Client: What is the target, and where does the binder sit?

Consultant: It is a Clostridium protein of the phage tail terminator family, or possibly one domain of it. The site spans strands, neighbouring loops and a short helix.

Client: Here is the target sequence: MLKEIINDVVETIASNFTNCTVYVGNTEKNIKRPSFLVSYKESTIEALNLWTYRDNMIIQIIYFAPLNNNVPDAMEQYSVYDKLNKLFAQGFITVKDRKIKINKITGGNNDYFIKELIGETGYREIFIKLYLDVPECREEQLNYGDNNETSKSIEFKLQEV

And the starting 94-residue minibinder: SNEEDIKKVKKIIKMVKKLKDMGYFEILFTLQDALKELVEVALANKGRPKVLDEAKEALRGLVKYYKAGDFDGNPDMIPKIEKKLEKVLEALQQ

Predicted structure:
Amino acid sequence: MLKEIINDVVETIASNFTNCTVYVGNTEKNIKRPSFLVSYKESTIEALNLWTYRDNMIIQIIYFAPLNNNVPDAMEQYSVYDKLNKLFAQGFITVKDRKIKINKITGGNNDYFIKELIGETGYREIFIKLYLDVPECREEQLNYGDNNETSKSIEFKLQEV
Amino acid sequence: SNEEDIKKVKKIIKMVKKLKDMGYFEILFTLQDALKELVEVALANKGRPKVLDEAKEALRGLVKYYKAGDFDGNPDMIPKIEKKLEKVLEALQQ
């Protein structure tokens, strides 16, 4: 489901920030601003039973603000941060008619230790992280009970937890 | 421990050497990780002025490159950062 989750998050951002480019990757050394990066950070897989597992998935959203003399407007960044949090505040995203639970949202713009050490802000971007609870069926269980059907994948519900 | 700090700085040097082969977002994440680890080294060595001063100079170099934003237009900053990190490593090994 990772691709579908990334696409849904990208579409949510794009529809709410119409003047922003939304990246999922880039091999160039430059980007357009304002823009977002939506990226997969990590998964922790937890077996629920023989047929199902939980993907504890982290999706990160970074905002790349317009720069004026290489400096972003902090209040504009805070406004975008607040809007990003509100977009996901209901506690789930909907992907293929499934509600994917958001266990928590974290984020910020933290340069405290760098400023203390060298008297300068270290970071220019703000971000949020979506901590998703993604239950999945094992692929071998997707074919269970397919006696006379095509071999196209059939999505199974959780049988027992 | 001093051994953990030496290991961190060696790791940071390897990360910085690879920046030239990376795209924007990979450079961004690599710099964030390097900054985080170098901050840890600096904070752990507040009682060692030579280590702390060299770590601060390396941090300033990393921050300058991060803030440049145009990584393609600033490739000459990478060797300067490497040199500063080597001085941190030398100070830790004394």
């Amino acid at each position: 489901m990772l691709k579908e989750i990334i696409n849904d998050v990208v579409e949510t951002i794009a529809s709410n920030f119409t003047n922003c480019t939304v990246y999922v990757g880039n091999t160039e050394k430059n980007i357009k601003r304002p823009s977002f990066l939506v990226s997969y950070k990590e998964s922790t897989i937890e077996a629920l039973n023989l047929w199902t597992y939980r993907d504890n998935m982290i999706i990160q959203i970074i905002y790349f603000a317009p720069l004026n003399n290489n400096v972003p407007d902090a209040m504009e960044q805070y406004s975008v941060y607040d809007k990003l949090n509100k977009l996901f505040a209901q506690g789930f995203i909907t992907v293929k008619d499934r509600k994917i639970k958001i266990n928590k949202i974290t984020g910020g713009n933290n340069d405290y230790f760098i400023k203390e050490l060298i008297g300068e802000t270290g970071y220019r971007e703000i971000f949020i992280k979506l901590y998703l609870d993604v239950p999945e069926c094992r692929e071998e269980q997707l074919n269970y009970g397919d006696n006379n059907e095509t071999s196209k994948s059939i999505e199974f519900k959780l049988q027992e937890v | 421990s001093n051994e953990e700090d030496i290991k961190k700085v060696k790791k940071i040097i390897k990360m910085v050497k690879k920046l030239k082969d990376m795209g924007y977002f990979e450079i961004l994440f690599t710099l964030q990780d390097a900054l985080k680890e170098l901050v840890e080294v600096a904070l752990a060595n507040k009682g060692r002025p030579k280590v702390l001063d060299e770590a601060k100079e390396a941090l300033r170099g990393l921050v300058k490159y991060y803030k440049a934003g145009d990584f393609d237009g600033n490739p000459d900053m990478i060797p300067k950062i490497e040199k500063k990190l080597e001085k941190v490593l030398e100070a830790l090994q004394q």

Consultant: All structures and binding effects here are predictions and may be mistaken. Each round mutates the working design, the binder ranked highest so far.

Client: Does the variant with phenylalanine in place of Tyr24 gain or lose affinity?

Consultant: Neither; predicted affinity is about unchanged, so the working design stays. Losing the hydroxyl costs this helix 2 residue its hydrogen bond to target Arg33. The ring still rests against target Lys29, Ile31 and Phe64, and the backbone still bonds to Glu28, so the hydroxyl seems dispensable.

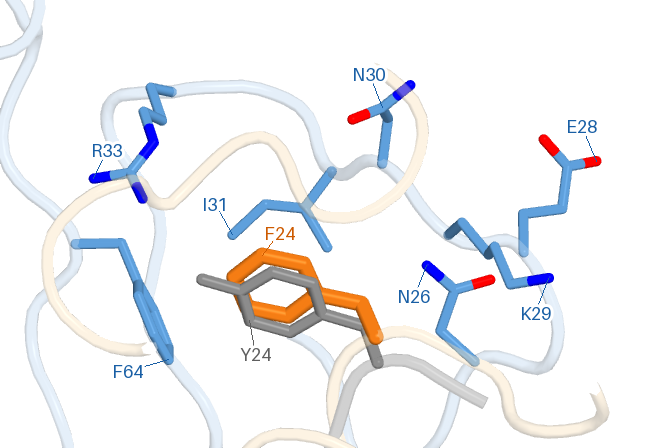
Phenylalanine in place of Tyr24 near target Ile31, Arg33 and Phe64, with the old side chain gray, the new orange and the target blue. The close-ups each come from a single predicted structure, whose polar contacts are dashed; a bond that most other predictions lack is treated as absent in the text.

Client: What happens with aspartate in place of Leu28 and alanine in place of Tyr66?

Consultant: Binding probably deteriorates sharply, and no reliable complex emerges. Leu28 lies against target Phe64, an unwelcoming neighbour for a charge, while alanine lacks the ring with which Tyr66, in helix 3, covers target Gly122 and Tyr123. Either could be responsible.

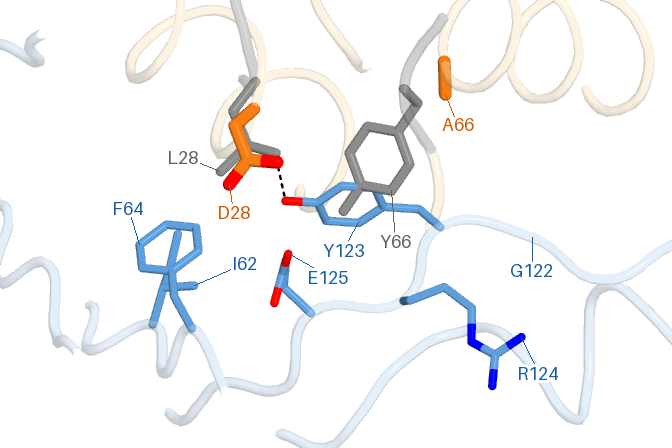
Aspartate in place of Leu28 and alanine in place of Tyr66, near target Phe64, Gly122 and Tyr123.

Client: Do leucine in place of Phe25, glutamate in place of Ala42 and alanine in place of Gly69 strengthen binding?

Consultant: No, predicted binding is far weaker, with no dependable placement. Leucine may underfill the hydrophobic patch around target Tyr23, Ile31, Leu37 and Phe64, and glutamate brings charge to where Ala42 meets target Leu117. Gly69, in a loop, only grazes target Arg124.

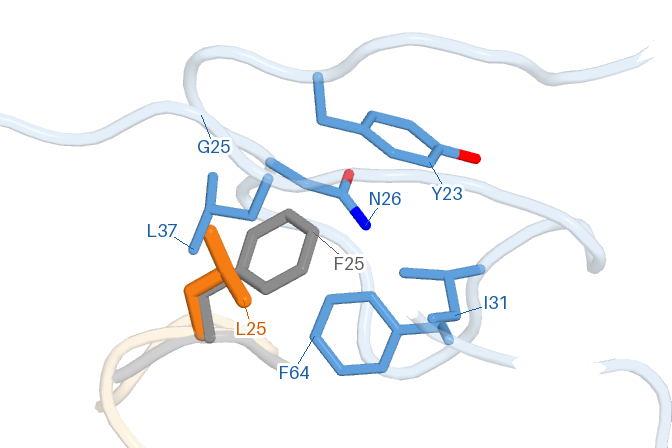
Leucine in place of Phe25, laid onto the earlier design's pose, near target Tyr23, Ile31, Leu37 and Phe64.

Client: Consider tyrosine in place of Phe25, isoleucine in place of Leu35 and glutamine in place of Leu43. Do they raise, lower or preserve binding?

Consultant: They lower predicted binding greatly, leaving the arrangement uncertain. Tyrosine adds a hydroxyl at that hydrophobic patch, isoleucine changes the shape facing target Ile114, and glutamine puts polarity beside target Phe113 and Leu117. Their effects cannot be separated.

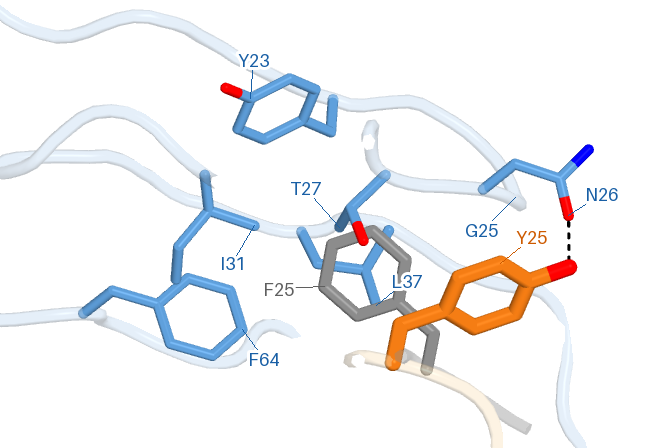
Tyrosine in place of Phe25, near target Tyr23, Ile31 and Leu37.

Client: Is the variant with phenylalanine in place of Leu28 and methionine in place of Gln32 worse than the working design?

Consultant: No, it is predicted to bind far better, and it becomes the working design. Phe28 keeps leucine's contact with target Phe64 and also reaches Glu125, perhaps filling the space more fully. Met32 gives up glutamine's contact with target Tyr123 and just brushes Asn110. The ring is a tempting explanation, but neither mutation is isolated.

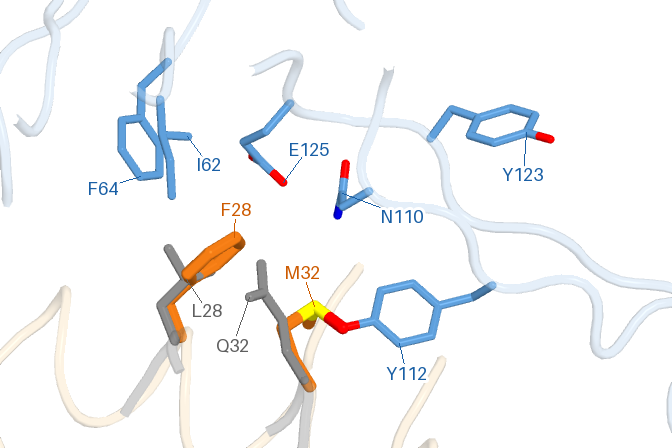
Phenylalanine in place of Leu28 and methionine in place of Gln32, near target Phe64, Tyr123 and Glu125.

Client: Is affinity gained or lost with methionine in place of Phe25, histidine in place of Lys67 and valine in place of Gly69?

Consultant: Predicted affinity is lost. Met25 retains much of the hydrophobic patch but misses target Tyr23. His67 bonds to the target backbone yet lacks lysine's salt bridge to Glu120, and Val69 makes no lasting contact. The binder also loses backbone hydrogen bonds to target Glu28 and Lys29.

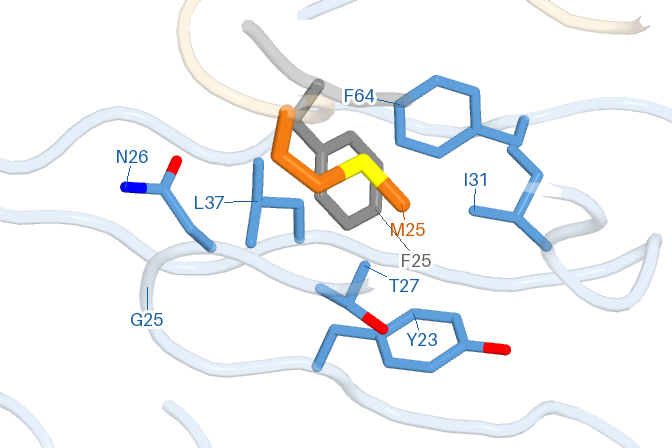
Methionine in place of Phe25, near target Tyr23, Ile31 and Phe64.

Client: What happens with leucine in place of Phe28, histidine in place of Met32 and lysine in place of Arg60?

Consultant: Binding probably deteriorates. Leu28 touches target Phe64 but no longer Glu125. His32 gains contact with target Tyr123 and Phe127, and Lys60 meets target Ile118 as arginine does. This fits a preference for the ring at 28 without proving it.

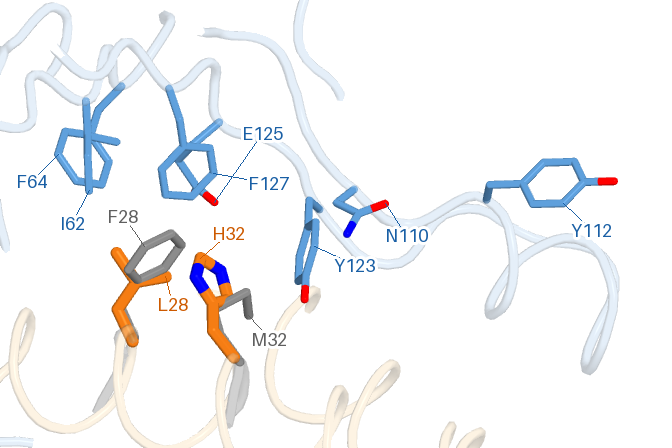
Leucine in place of Phe28 and histidine in place of Met32, near target Phe64, Glu125 and Phe127.

Client: Does threonine in place of Ile27 strengthen binding?

Consultant: No, predicted binding stays about the same, and the mutation is set aside. Ile27 hardly reaches target Lys29, and threonine makes no consistent contact, so this helix 2 position seems peripheral enough to accept a polar group.

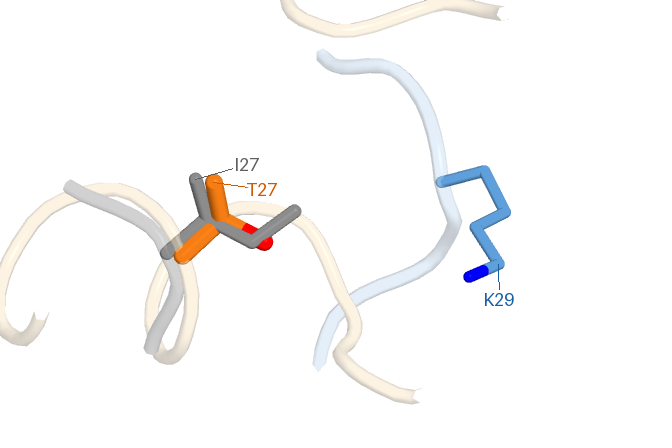
Threonine in place of Ile27, near target Lys29.

Client: Consider leucine in place of Phe28, glutamine in place of Met32 and lysine in place of Tyr66. Which way does binding go?

Consultant: Down, in the prediction. Leu28 again loses target Glu125, and Gln32 finds no stable partner. Tyr66 by now hydrogen-bonds to target Gly122, Arg124 and Glu125, whereas lysine only skims that loop. Since the earlier winning pair is also undone, lysine cannot be singled out.

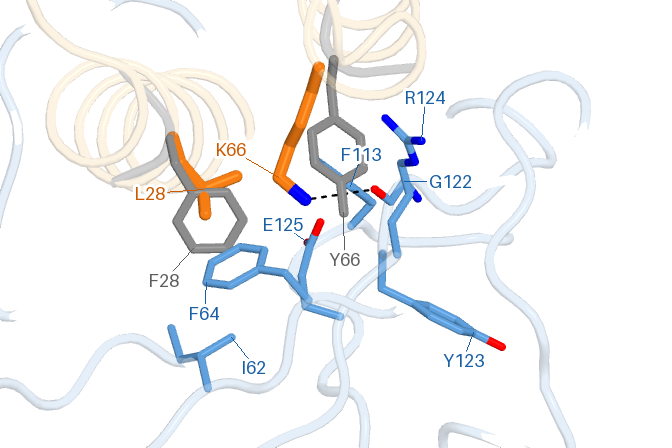
Lysine in place of Tyr66 and leucine in place of Phe28, near target Phe64, Tyr123 and Glu125.

Client: Is the variant with threonine in place of Val39 worse than the working design?

Consultant: No, it is predicted to be roughly equivalent, and valine stays. Threonine keeps the contact with target Ile114 but loses Leu117. Its similar branched shape may explain why a hydroxyl is tolerated against this hydrophobic helix.

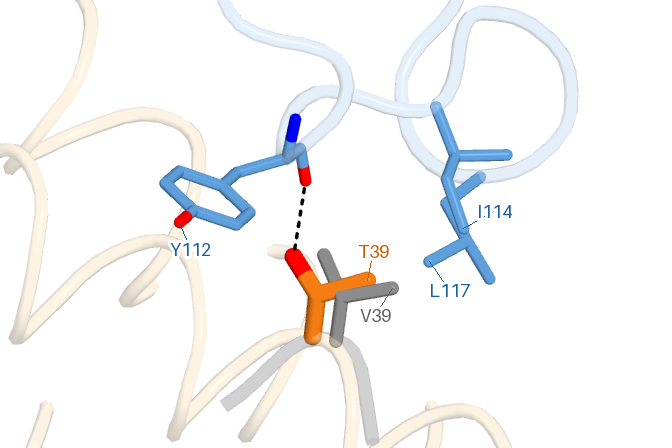
Threonine in place of Val39, near target Ile114 and Leu117.

Client: Does the variant with valine in place of Phe29 and phenylalanine in place of Lys46 gain or lose affinity?

Consultant: It loses a great deal of predicted affinity. Phe29 rests on target Leu37 and Ile62, which valine seems too short to reach. At loop position 46, phenylalanine trades a salt bridge with target Glu116 for contact with Leu117. Both losses may matter.

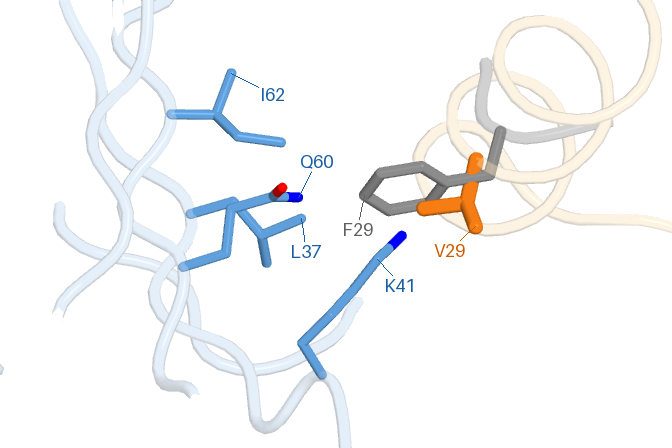
Valine in place of Phe29, near target Leu37 and Ile62.

Client: What happens with phenylalanine in place of Tyr24, threonine in place of Ile27 and lysine in place of Tyr66?

Consultant: Binding probably improves, and all three enter the working design. Phe24 keeps target Ile31 and Phe64, while Thr27 stays clear. Lys66 gives up tyrosine's hydrogen bonds but lies along target Tyr123 and forms a salt bridge with Glu125. The first two were neutral alone, which hints at the charge pair, but lysine forms it here and not alongside Leu28 and Gln32, so context seems important.

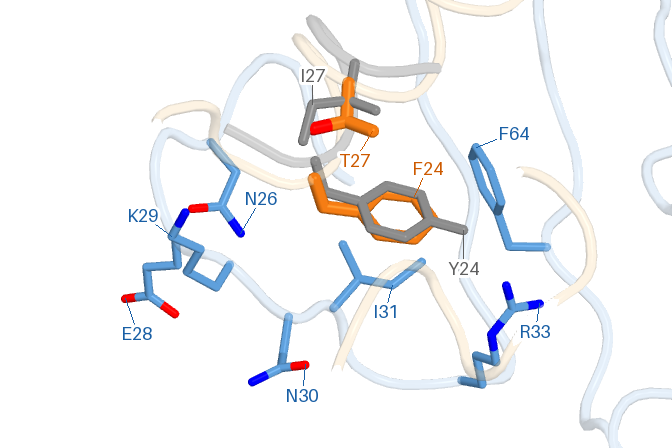
Phenylalanine in place of Tyr24 and threonine in place of Ile27, near target Lys29, Ile31 and Phe64.

Client: Do asparagine in place of Phe29 and serine in place of Lys46 strengthen binding?

Consultant: No, binding is expected to weaken. Small, polar Asn29 scarcely meets target Leu37 and loses Ile62, while Ser46 cannot replace the salt bridge to target Glu116. These positions again change together, so their shares remain unknown.

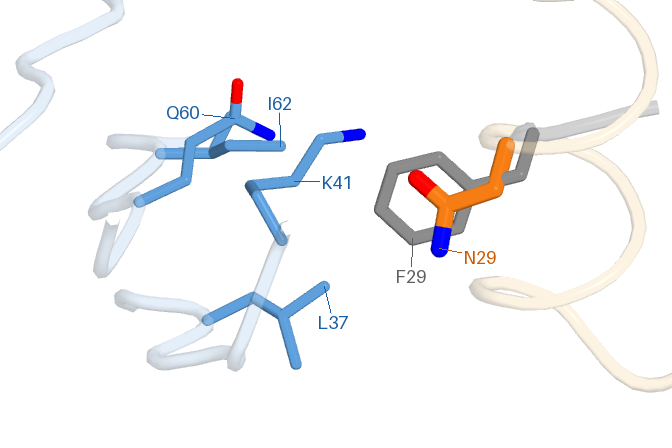
Asparagine in place of Phe29, near target Leu37 and Ile62.

Client: Consider phenylalanine in place of Met32. Does it raise, lower or preserve binding?

Consultant: It lowers predicted binding. In the working design, methionine now touches both target Tyr123 and Phe127, whereas phenylalanine keeps only Tyr123. A flexible chain may fit between these rings better than a bulky, rigid one.

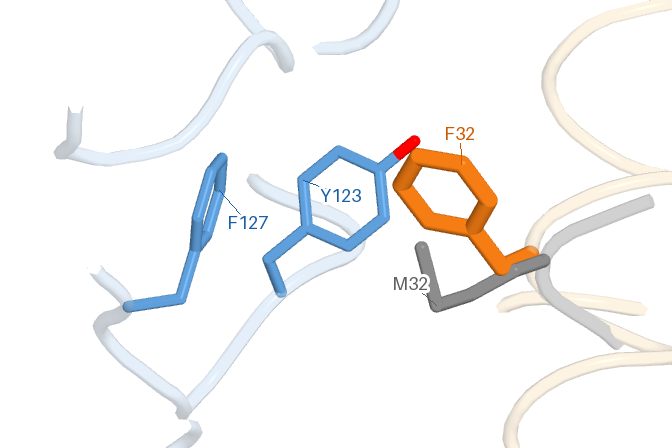
Phenylalanine in place of Met32, near target Tyr123 and Phe127.

Client: Is the variant with tryptophan in place of Phe29 and serine in place of Lys67 worse than the working design?

Consultant: Yes, it is predicted to be worse. Tryptophan covers the same target Leu37 and Ile62, finding no new partner. Serine loses lysine's salt bridge to target Glu120 and its hydrogen bond to the Thr121 backbone. That is the clearer loss, though the larger ring may contribute.

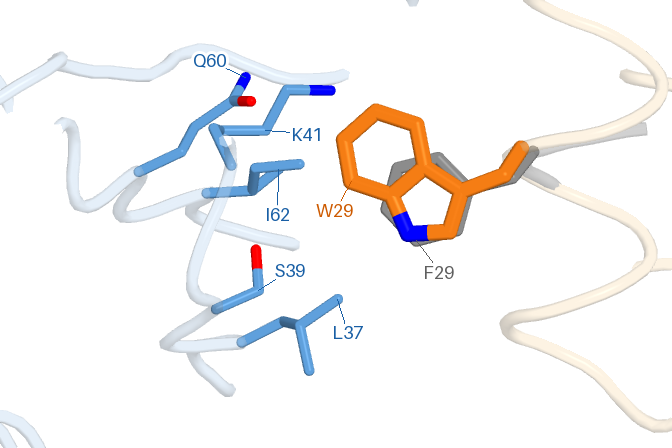
Tryptophan in place of Phe29, near target Leu37 and Ile62.

Client: Does the variant with alanine in place of Pro75 gain or lose affinity?

Consultant: It gains predicted affinity and becomes the working design. Neither residue holds contact with the target, and binder Phe28 and Met32 even lose touch with target Ile62 and Tyr123, respectively. The contacts do not explain the gain; alanine might simply suit helix 4 better.

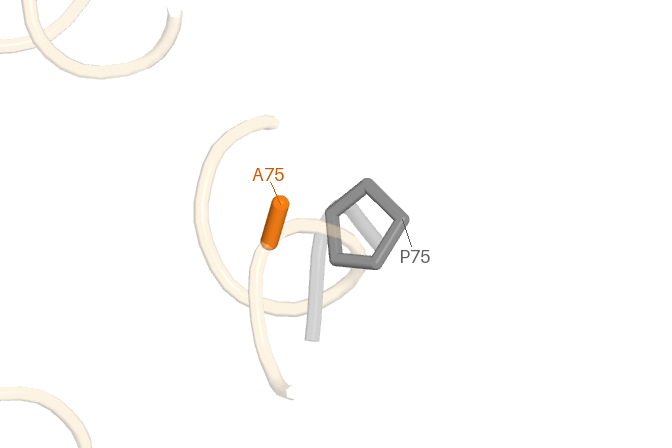
Alanine in place of Pro75, with no target residue close enough to be drawn.

Client: What happens with isoleucine in place of Phe24, histidine in place of Phe25 and methionine in place of Lys56?

Consultant: Binding probably deteriorates greatly, with no trustworthy complex. Isoleucine removes a ring from target Ile31 and Phe64, and histidine brings polarity to the same patch. Methionine replaces a lysine lying against target Leu117 and Ile118. The ring changes are plausible causes, but neither is isolated.

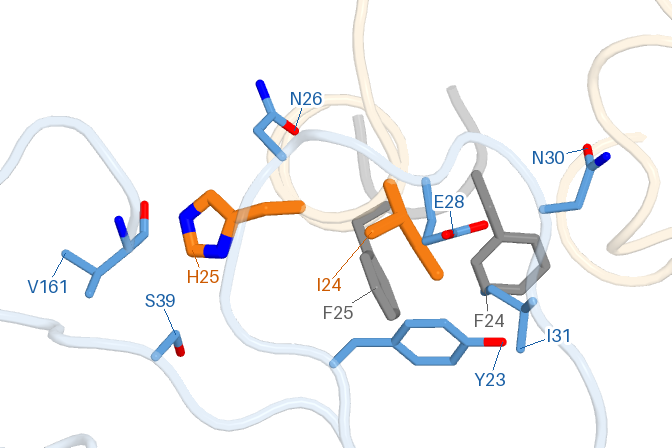
Isoleucine in place of Phe24 and histidine in place of Phe25, near target Tyr23, Glu28 and Ile31.

Client: Which design comes out best?

Consultant: The one carrying Phe24, Thr27, Phe28, Met32, Lys66 and Ala75. It is predicted to bind far better than the start, with a confidently modelled interface.

Its sequence is: SNEEDIKKVKKIIKMVKKLKDMGFFETFFTLMDALKELVEVALANKGRPKVLDEAKEALRGLVKYKKAGDFDGNADMIPKIEKKLEKVLEALQQ

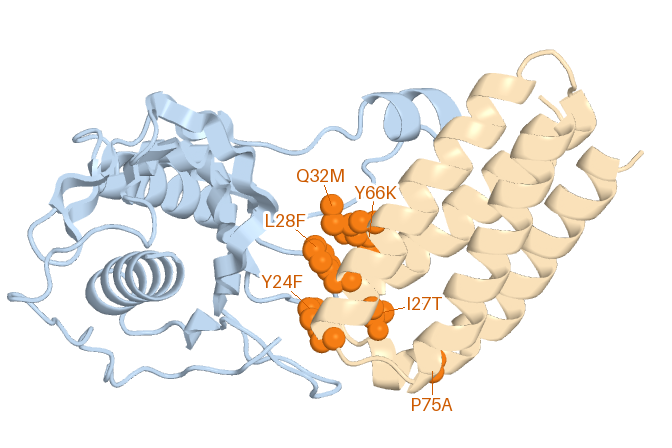
The final complex, with the target pale blue, the binder pale orange and side chains that differ from the start as orange spheres.

Client: What does this target want from a binder?

Consultant: The predictions favor aromatic rings at binder positions 24, 25, 28 and 29, covering target Tyr23, Ile31, Leu37, Ile62 and Phe64. Phenylalanine serves at each, and tyrosine also suits 24. Flexible methionine is preferred to phenylalanine at 32, beside target Phe127.

Binder Leu35, Val39, Ala42, Leu43 and Leu59 supply nonpolar surface for the target helix from Phe113 to Ile118, though threonine is tolerated at 39. Lysines at 46, 66 and 67 pair with target Glu116, Glu125 and Glu120, respectively. Away from the interface, alanine is favored over proline at 75.

The predictions discourage shrinking those rings, placing charge against the hydrophobic patches and removing the lysine salt bridges. These warnings rest on combined mutations, so each is tentative for any single position.